Sequence changes in a nanobody against Cmr5

The target was the CRISPR type III-B/RAMP module-associated protein Cmr5 from an Acidobacteriota bacterium.

Target sequence: MTSLTLAHRRDIDRSKESLVKAAETLLTEAQVTEIPAKEFGHSQLRNLIAVALETESPAVVLNFIRYQMGRAGRNKGWANVAVGSDKKLGDRFIEEIEKGEVARSLAALPSLSGDAMLRQLAQIELIRHFLGFASRYMKYLDLKRPPRDRGTEEGDRS

Starting nanobody, numbered sequentially rather than by an antibody scheme: QVQLQESGGGLVQAGGSLRLSCTASGRTSRLNVMGWFRQAPGKDREFVAAISRSGGSTDNAGSVKGRFTISRDNAKNTVYLQMNSLKPEDTAVYYCAAARFYRGRDESDFDYWGQGTQVTVSS

In silico complex, binder last:
Amino acid sequence: MTSLTLAHRRDIDRSKESLVKAAETLLTEAQVTEIPAKEFGHSQLRNLIAVALETESPAVVLNFIRYQMGRAGRNKGWANVAVGSDKKLGDRFIEEIEKGEVARSLAALPSLSGDAMLRQLAQIELIRHFLGFASRYMKYLDLKRPPRDRGTEEGDRS
Amino acid sequence: QVQLQESGGGLVQAGGSLRLSCTASGRTSRLNVMGWFRQAPGKDREFVAAISRSGGSTDNAGSVKGRFTISRDNAKNTVYLQMNSLKPEDTAVYYCAAARFYRGRDESDFDYWGQGTQVTVSS
Repeated sequence: MTSLTLAHRRDIDRSKESLVKAAETLLTEAQVTEIPAKEFGHSQLRNLIAVALETESPAVVLNFIRYQMGRAGRNKGWANVAVGSDKKLGDRFIEEIEKGEVARSLAALPSLSGDAMLRQLAQIELIRHFLGFASRYMKYLDLKRPPRDRGTEEGDRS
Repeated sequence: QVQLQESGGGLVQAGGSLRLSCTASGRTSRLNVMGWFRQAPGKDREFVAAISRSGGSTDNAGSVKGRFTISRDNAKNTVYLQMNSLKPEDTAVYYCAAARFYRGRDESDFDYWGQGTQVTVSS
């Protein structure tokens, strides 16, 4: 059974600072506090993390994000575009995983050269850390939302 | 429904300033973006500026960048367009617009519209 070694985990640990910065920058630039909390917030990130914890395949995580962007209703927040931008929120997450800091961190792990299985395990581990950092920062950002936009939302007129 | 009411239009000399206001009423709690479009005679409506619900983020068309400032007062559900250094080509009917989500700068990206206010900039 293929598994990450202590050396692999030490190399991944060295990436965590840049992953924290990338996660916080993503949420800030996406202006997530402007999205109603019931459409995007800590709970949506927890759902994505749950998917990431139940699979070793990065493709499954990307598929889930794309699904959320395409559905109508409560999870429209994944399709939100920040004022002054043309990028949907979900696309920002996909971009970080495929081309951004997650991808750069994966490429910088020399102990994984030539082993496609170890590369996939490292990739999903980096994704899990990145999403965890995003989730923690989202919890902090929720304090900055207008009170009417937090959780238990009945602020929409019916 | 959401109703948008513009005010503040008028006649002004080139180089002058004018401030437009737009007050939103009705079911406004989920409007995440408000903004301004303008339509000169014989032309399509064009995007001018937009502002997020909090007022923390703005988007400005290149032709007005540096001259127009969009702002808002959430206590009054009012958005302002401060127009400085006005030019004759700024002459148009200015429309307030709003949407639940900001999707882009196109007319079709906005759900609610005001009746418009005329701005005329003389030479």

All structures and all effects of sequence changes described here were computed, not measured.

1. Modeling suggested that, upon Ser57→Leu in CDR2, the binder lost much of its affinity for the target. Ser57 had formed a hydrogen bond with Gln31 in a target loop, a bond that leucine's hydrocarbon side chain cannot make. No reliable pose emerged, so the loss of this bond was only a plausible cause. The starting design remained the incumbent.

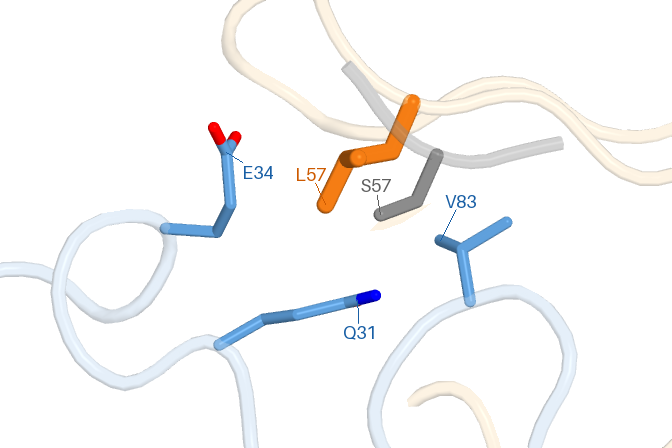
Ser57→Leu near target Gln31, Glu34 and Val83, with the old side chain in gray, the new one in orange and target residues in blue. Only one of the repeated predictions is pictured each time, with dashes for its possible hydrogen bonds; the discussion ignores those that don't recur across predictions.

2. The predicted result of Val33→Thr in CDR1 together with Ser52→Phe in CDR2 was a large setback. Val33 had only grazed target Val83, whereas Ser52 had rested against target Glu34 and Val83. A phenyl ring may have been too large for the space serine occupied, but the model could not place this design with confidence, and the two effects could not be separated. Both substitutions were discarded.

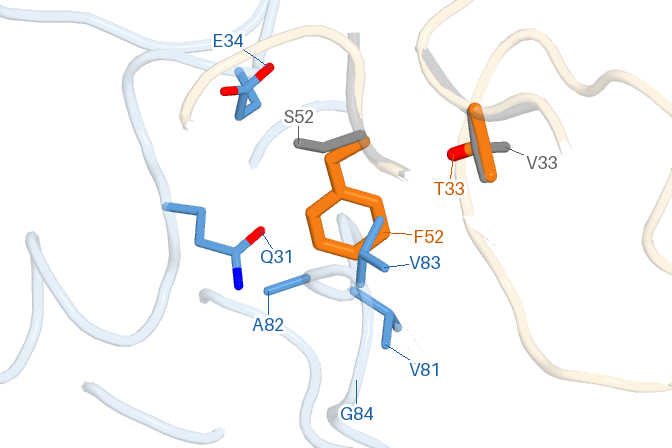
Ser52→Phe and Val33→Thr laid onto the earlier pose, near target Gln31, Glu34 and Val83.

3. The Ser52→Asn design appeared, in the model, to bind more strongly than the incumbent. Asparagine kept serine's packing against target Glu34 and Val83 and added a hydrogen bond to target Gln31, which its slightly longer polar side chain was probably better able to reach. Binder Asn32 and the backbone of binder Tyr102 also gained hydrogen bonds to target Asn80. This design became the incumbent.

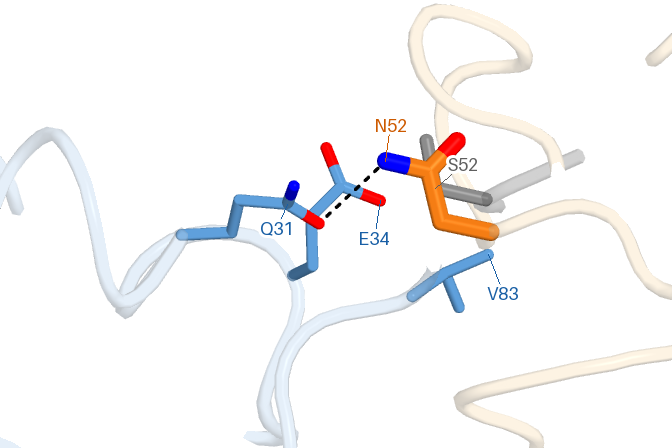
Ser52→Asn beside target Gln31, Glu34 and Val83.

4. For the Phe101→Tyr design, altered in CDR3, the predicted strength of binding fell. Phenylalanine had packed against target Lys76 and Asn80. Tyrosine, with its added hydroxyl, made hydrogen bonds to the target backbone at Arg74 and Lys76, but the pose shifted: binder Asn32 lost its contacts with target Pro36 and Asn80, and binder Asn52 no longer packed on target Glu34. The new bonds apparently did not repay these losses, and Phe101 stayed.

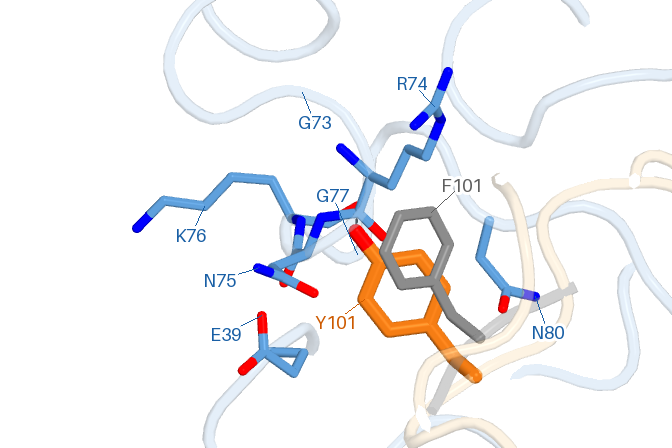
Phe101→Tyr among target Glu39, Arg74, Asn75, Lys76 and Asn80.

5. With Ser29→Asn and Arg30→Val in CDR1, modeling suggested that the binder retained its affinity. Asn29 packed against target Asp149, which serine had scarcely reached. Valine removed a positive charge from the vicinity of target Lys38 but found no lasting contact of its own. Either both effects were small or they offset each other, and the incumbent was unchanged.

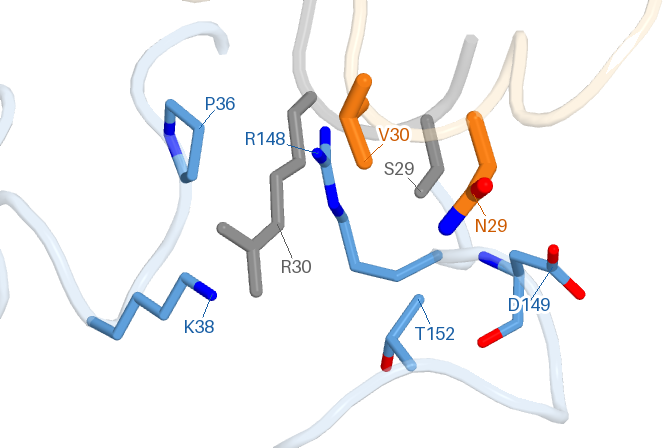
Ser29→Asn and Arg30→Val near target Lys38, Arg148 and Asp149.

6. Val33→Ile amounted to a predicted setback. Isoleucine touched target Val83 as lightly as valine had, so the extra carbon gained nothing locally. The pose moved, and both binder Asn32 and the backbone of binder Tyr102 lost their hydrogen bonds to target Asn80, which may explain the decline. Valine was kept.

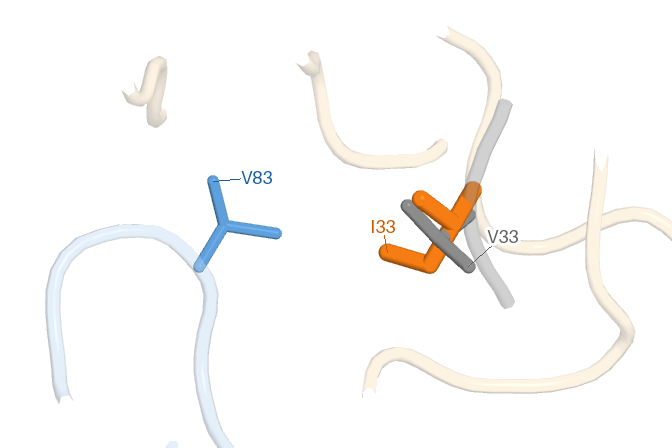
Val33→Ile next to target Val83.

7. The Phe101→Leu design was predicted to bind more tightly than the incumbent. Leucine preserved the packing on target Lys76 and Asn80 and extended it to Glu39 and to Gly77, a helical residue. A smaller, branched side chain probably settled more closely into this site than a flat ring could. The design became the new incumbent.

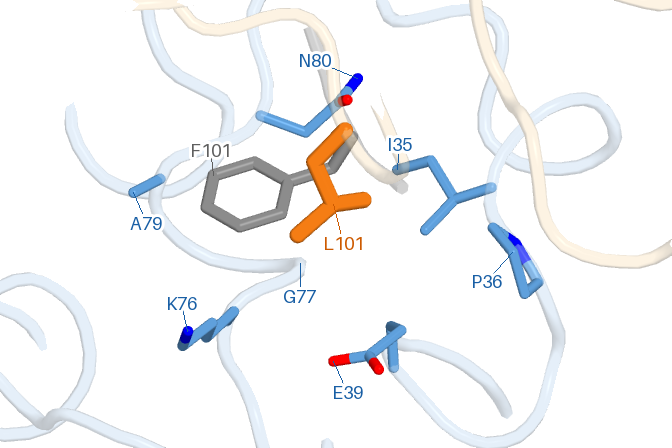
Phe101→Leu among target Glu39, Lys76, Gly77 and Asn80.

8. With Gly56→Thr in CDR2 and Arg103→Lys in CDR3, the computed strength of binding grew. Thr56 brushed target Glu34, where glycine had made no steady contact. Lys103 kept the positive charge and the light contact with target Val81, and also grazed Ala79. Elsewhere, binder Asn32 gained packing on target Glu34. These small changes did not clearly explain the gain, and neither substitution could be credited alone. Both were carried forward.

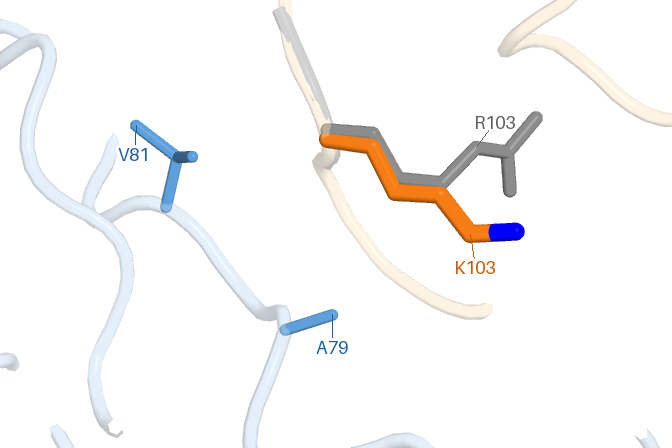
Arg103→Lys near target Ala79 and Val81.

9. Modeling indicated that Asn52→Met cost the binder much of its affinity, and it gave no dependable pose. Methionine is longer than asparagine and lacks the amide that had bonded to target Gln31. Together with the earlier serine and phenylalanine designs, this suggested that the space beside target Glu34 and Val83 suited a small polar residue. Asn52 was retained.

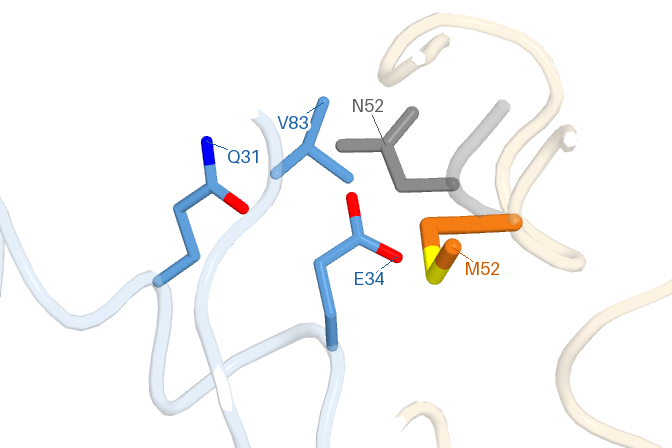
Asn52→Met near target Gln31, Glu34 and Val83.

10. The reversion Leu101→Phe was a setback in the prediction. The ring still packed against target Glu39 and Lys76 but gave up leucine's contacts with Gly77 and Asn80. This supported the inference that shape mattered more here than hydrophobic bulk, and Leu101 stayed.

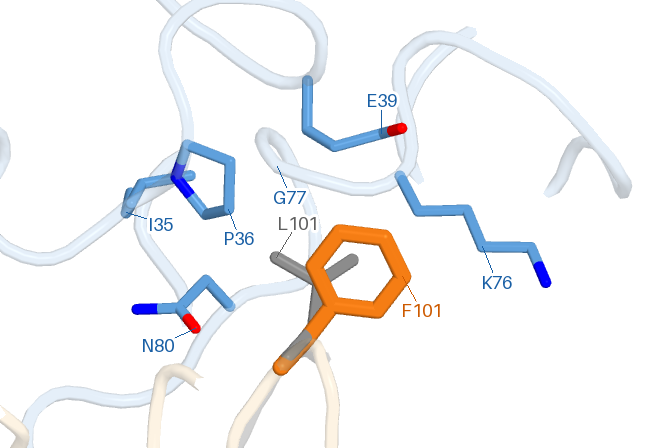
Leu101→Phe among target Glu39, Lys76, Gly77 and Asn80.

11. The Ser54→Glu design, altered in CDR2, was expected to bind less strongly than the incumbent. Serine had bonded to target Glu34 through both its backbone and its hydroxyl. Glutamate kept the backbone bond but put a negative charge beside that acidic residue, probably causing repulsion. The bond from binder Asn52 to target Gln31 and the salt bridge from binder Arg53 to target Asp149 also disappeared. The substitution was dropped.

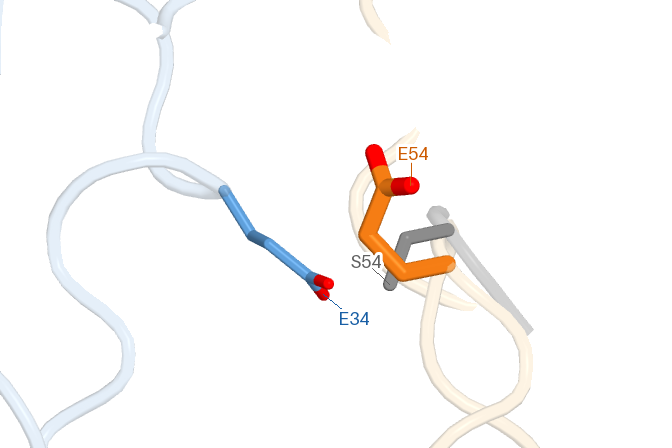
Ser54→Glu beside target Glu34.

12. For the Leu101→Tyr design, predicted binding weakened sharply. Tyrosine again bonded to the target backbone, this time at Asn75 and Lys76, but it lacked leucine's packing on Glu39 and Gly77. The hydrogen bonds from binder Asn32 and Tyr102 to target Asn80 were lost, as was the salt bridge of binder Arg53. As in design 4, accommodating tyrosine seemed to disturb the wider interface, and the incumbent stood.

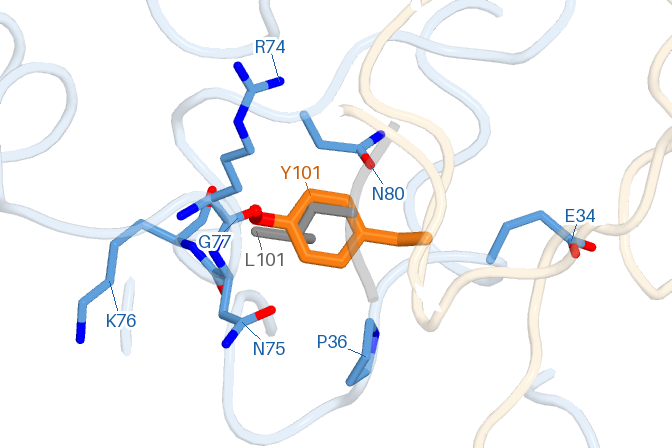
Leu101→Tyr among target Pro36, Arg74, Asn75, Lys76 and Asn80.

13. Upon Arg53→Glu in CDR2, the modeled affinity declined. Arginine had bonded to the backbone of target Thr33, packed on Glu34 and formed a salt bridge with Asp149. Glutamate lost these contacts while keeping the backbone hydrogen bond to Glu34. It found a salt bridge with target Arg148, but this apparently did not offset the losses and the like charge now close to Glu34. Arg53 was kept.

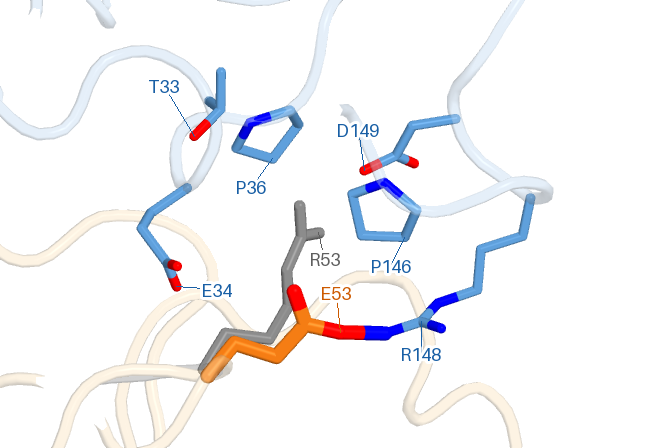
Arg53→Glu near target Thr33, Glu34, Arg148 and Asp149.

14. Val33→Pro was, by prediction, a neutral change. Proline, like valine, made only glancing contact with target Val83. Binder Arg53 gained a salt bridge with target Glu34, while binder Asn32 lost its bond to target Asn80 and binder Leu101 its packing on target Gly77. These changes may have balanced, and the incumbent kept valine.

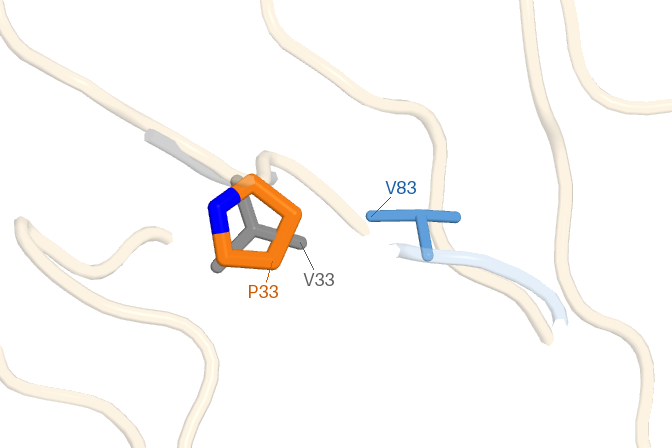
Val33→Pro next to target Val83.

15. The Ser29→Phe design seemed, from the model, to bind more strongly than the incumbent. Serine had packed against target Arg148, yet phenylalanine made no persistent contact with the target. The pose shifted, giving binder Arg53 a hydrogen bond to the backbone of target Glu34, while binder Asn32 lost contacts with target Glu34 and Asn80. The contacts did not account for the gain, which may have arisen indirectly through CDR1. This design became the incumbent.

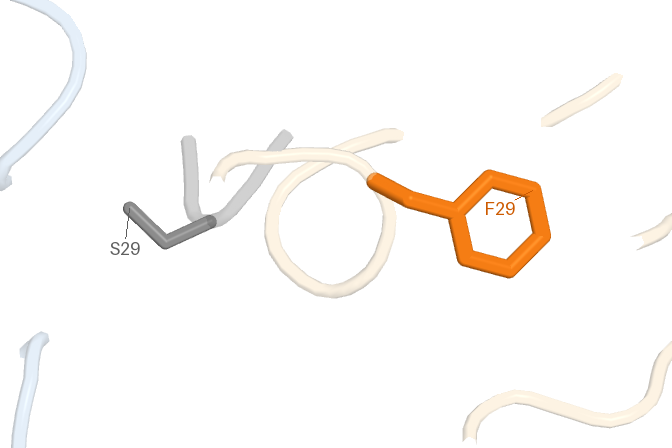
Ser29→Phe, with the old binder laid onto the new pose and no target residue close enough to be drawn.

16. With Leu101→Phe in this new background, the computed strength of binding dropped. Of leucine's packing partners, target Glu39, Lys76, Gly77 and Asn80, the ring retained only Lys76. The preference for leucine had thus survived the change of pose, and the incumbent was kept.

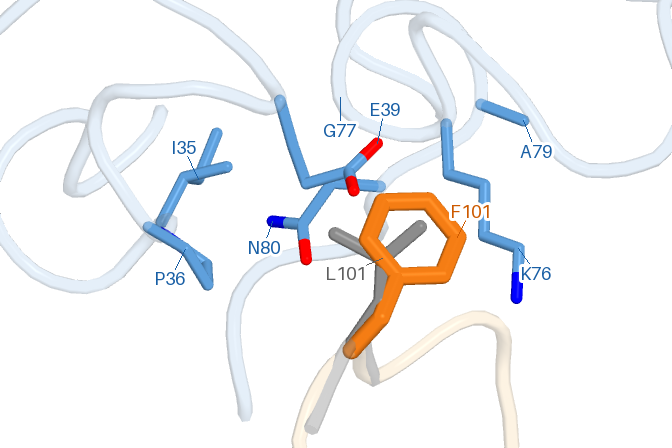
Leu101→Phe near target Glu39, Lys76, Gly77 and Asn80.

17. Modeling suggested that, upon Ser54→Asp and Tyr102→Phe, the binder lost a great deal of affinity. Asp54 forfeited both of serine's hydrogen bonds to target Glu34 and placed a like charge beside it. In CDR3, Phe102 preserved tyrosine's backbone bonds to target Asn80 and Val81 and its packing on Val81 and Val83, and added packing on Ala82. Aspartate was therefore the likelier cause, in agreement with design 11, although it was not tested alone. Neither substitution was kept.

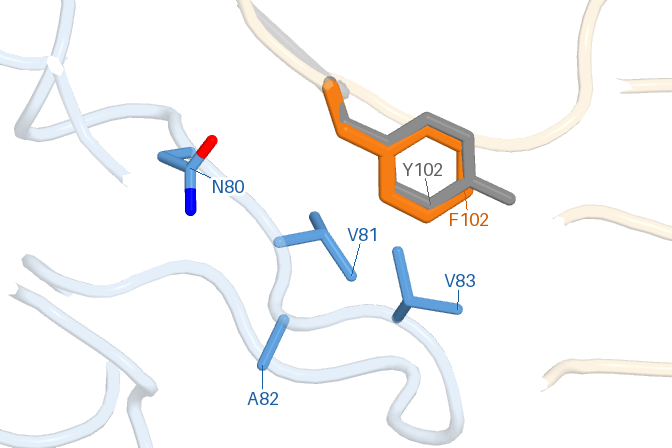
Tyr102→Phe against target Asn80, Val81, Ala82 and Val83.

18. The predicted result of Asp59→Glu in CDR2 with Leu101→Glu was a severe setback. Glu59 kept the packing on target Gly84 and added a hydrogen bond to its backbone. Glu101 formed a salt bridge with target Lys76, but lay near the like charge of Glu39 and lost leucine's packing on Glu39, Gly77 and Asn80. Binder Tyr102 also lost its bond to target Asn80 and its packing on Val81. The charge at position 101 was the more plausible cause, though the pairing left this unproven. The incumbent stood.

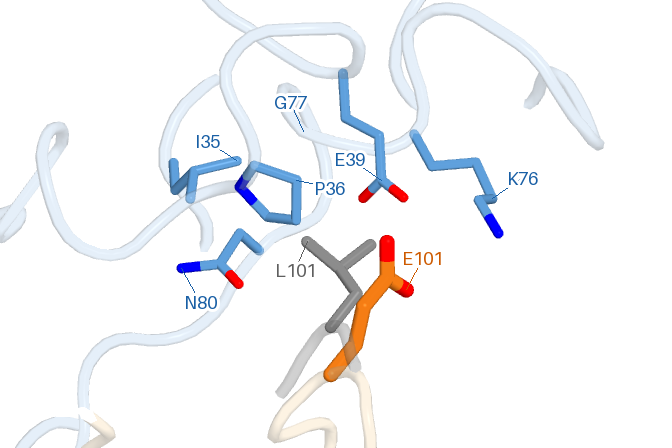
Leu101→Glu among target Glu39, Lys76, Gly77 and Asn80.

The best design overall was design 15, which carried Ser29→Phe, Ser52→Asn, Gly56→Thr, Phe101→Leu and Arg103→Lys. Its interface was modeled with confidence, and it was predicted to bind far better than the starting nanobody.

Final sequence: QVQLQESGGGLVQAGGSLRLSCTASGRTFRLNVMGWFRQAPGKDREFVAAINRSGTSTDNAGSVKGRFTISRDNAKNTVYLQMNSLKPEDTAVYYCAAARLYKGRDESDFDYWGQGTQVTVSS

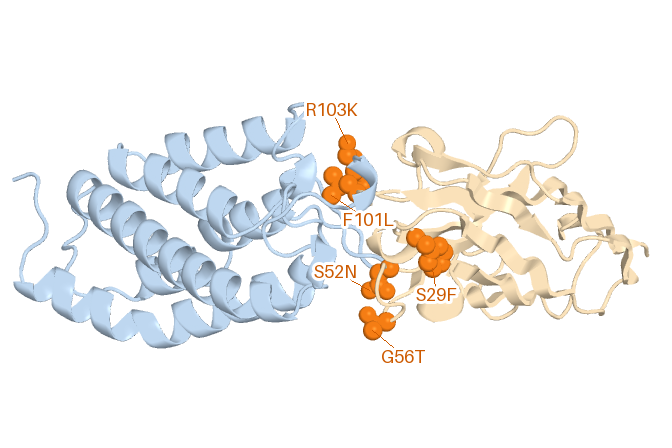
The final complex, with the target in pale blue, the binder in pale orange and the side chains that differ from the start as orange spheres.

The predictions favored an interface carried by CDR2 and CDR3. Around target Gln31 and Glu34, they favored small polar side chains able to form hydrogen bonds: asparagine at binder position 52 and serine at 54 and 57. They also favored arginine at 53, paired with target Asp149. In CDR3, leucine at 101 best fitted the site formed by target Glu39, Lys76, Gly77 and Asn80, while Tyr102 held the target loop from Asn80 to Val83 through backbone bonds and packing. Phe29 and the pair Thr56 and Lys103 were favored for reasons the contacts left unclear.

The predictions disfavored acidic residues at binder positions 53 and 54, next to target Glu34, as well as bulky hydrophobic residues at 52, leucine at 57 and isoleucine at 33. At 101 they disfavored aromatic rings and probably glutamate. A new hydrogen bond or salt bridge was generally not worth having when it came at the expense of the existing fit.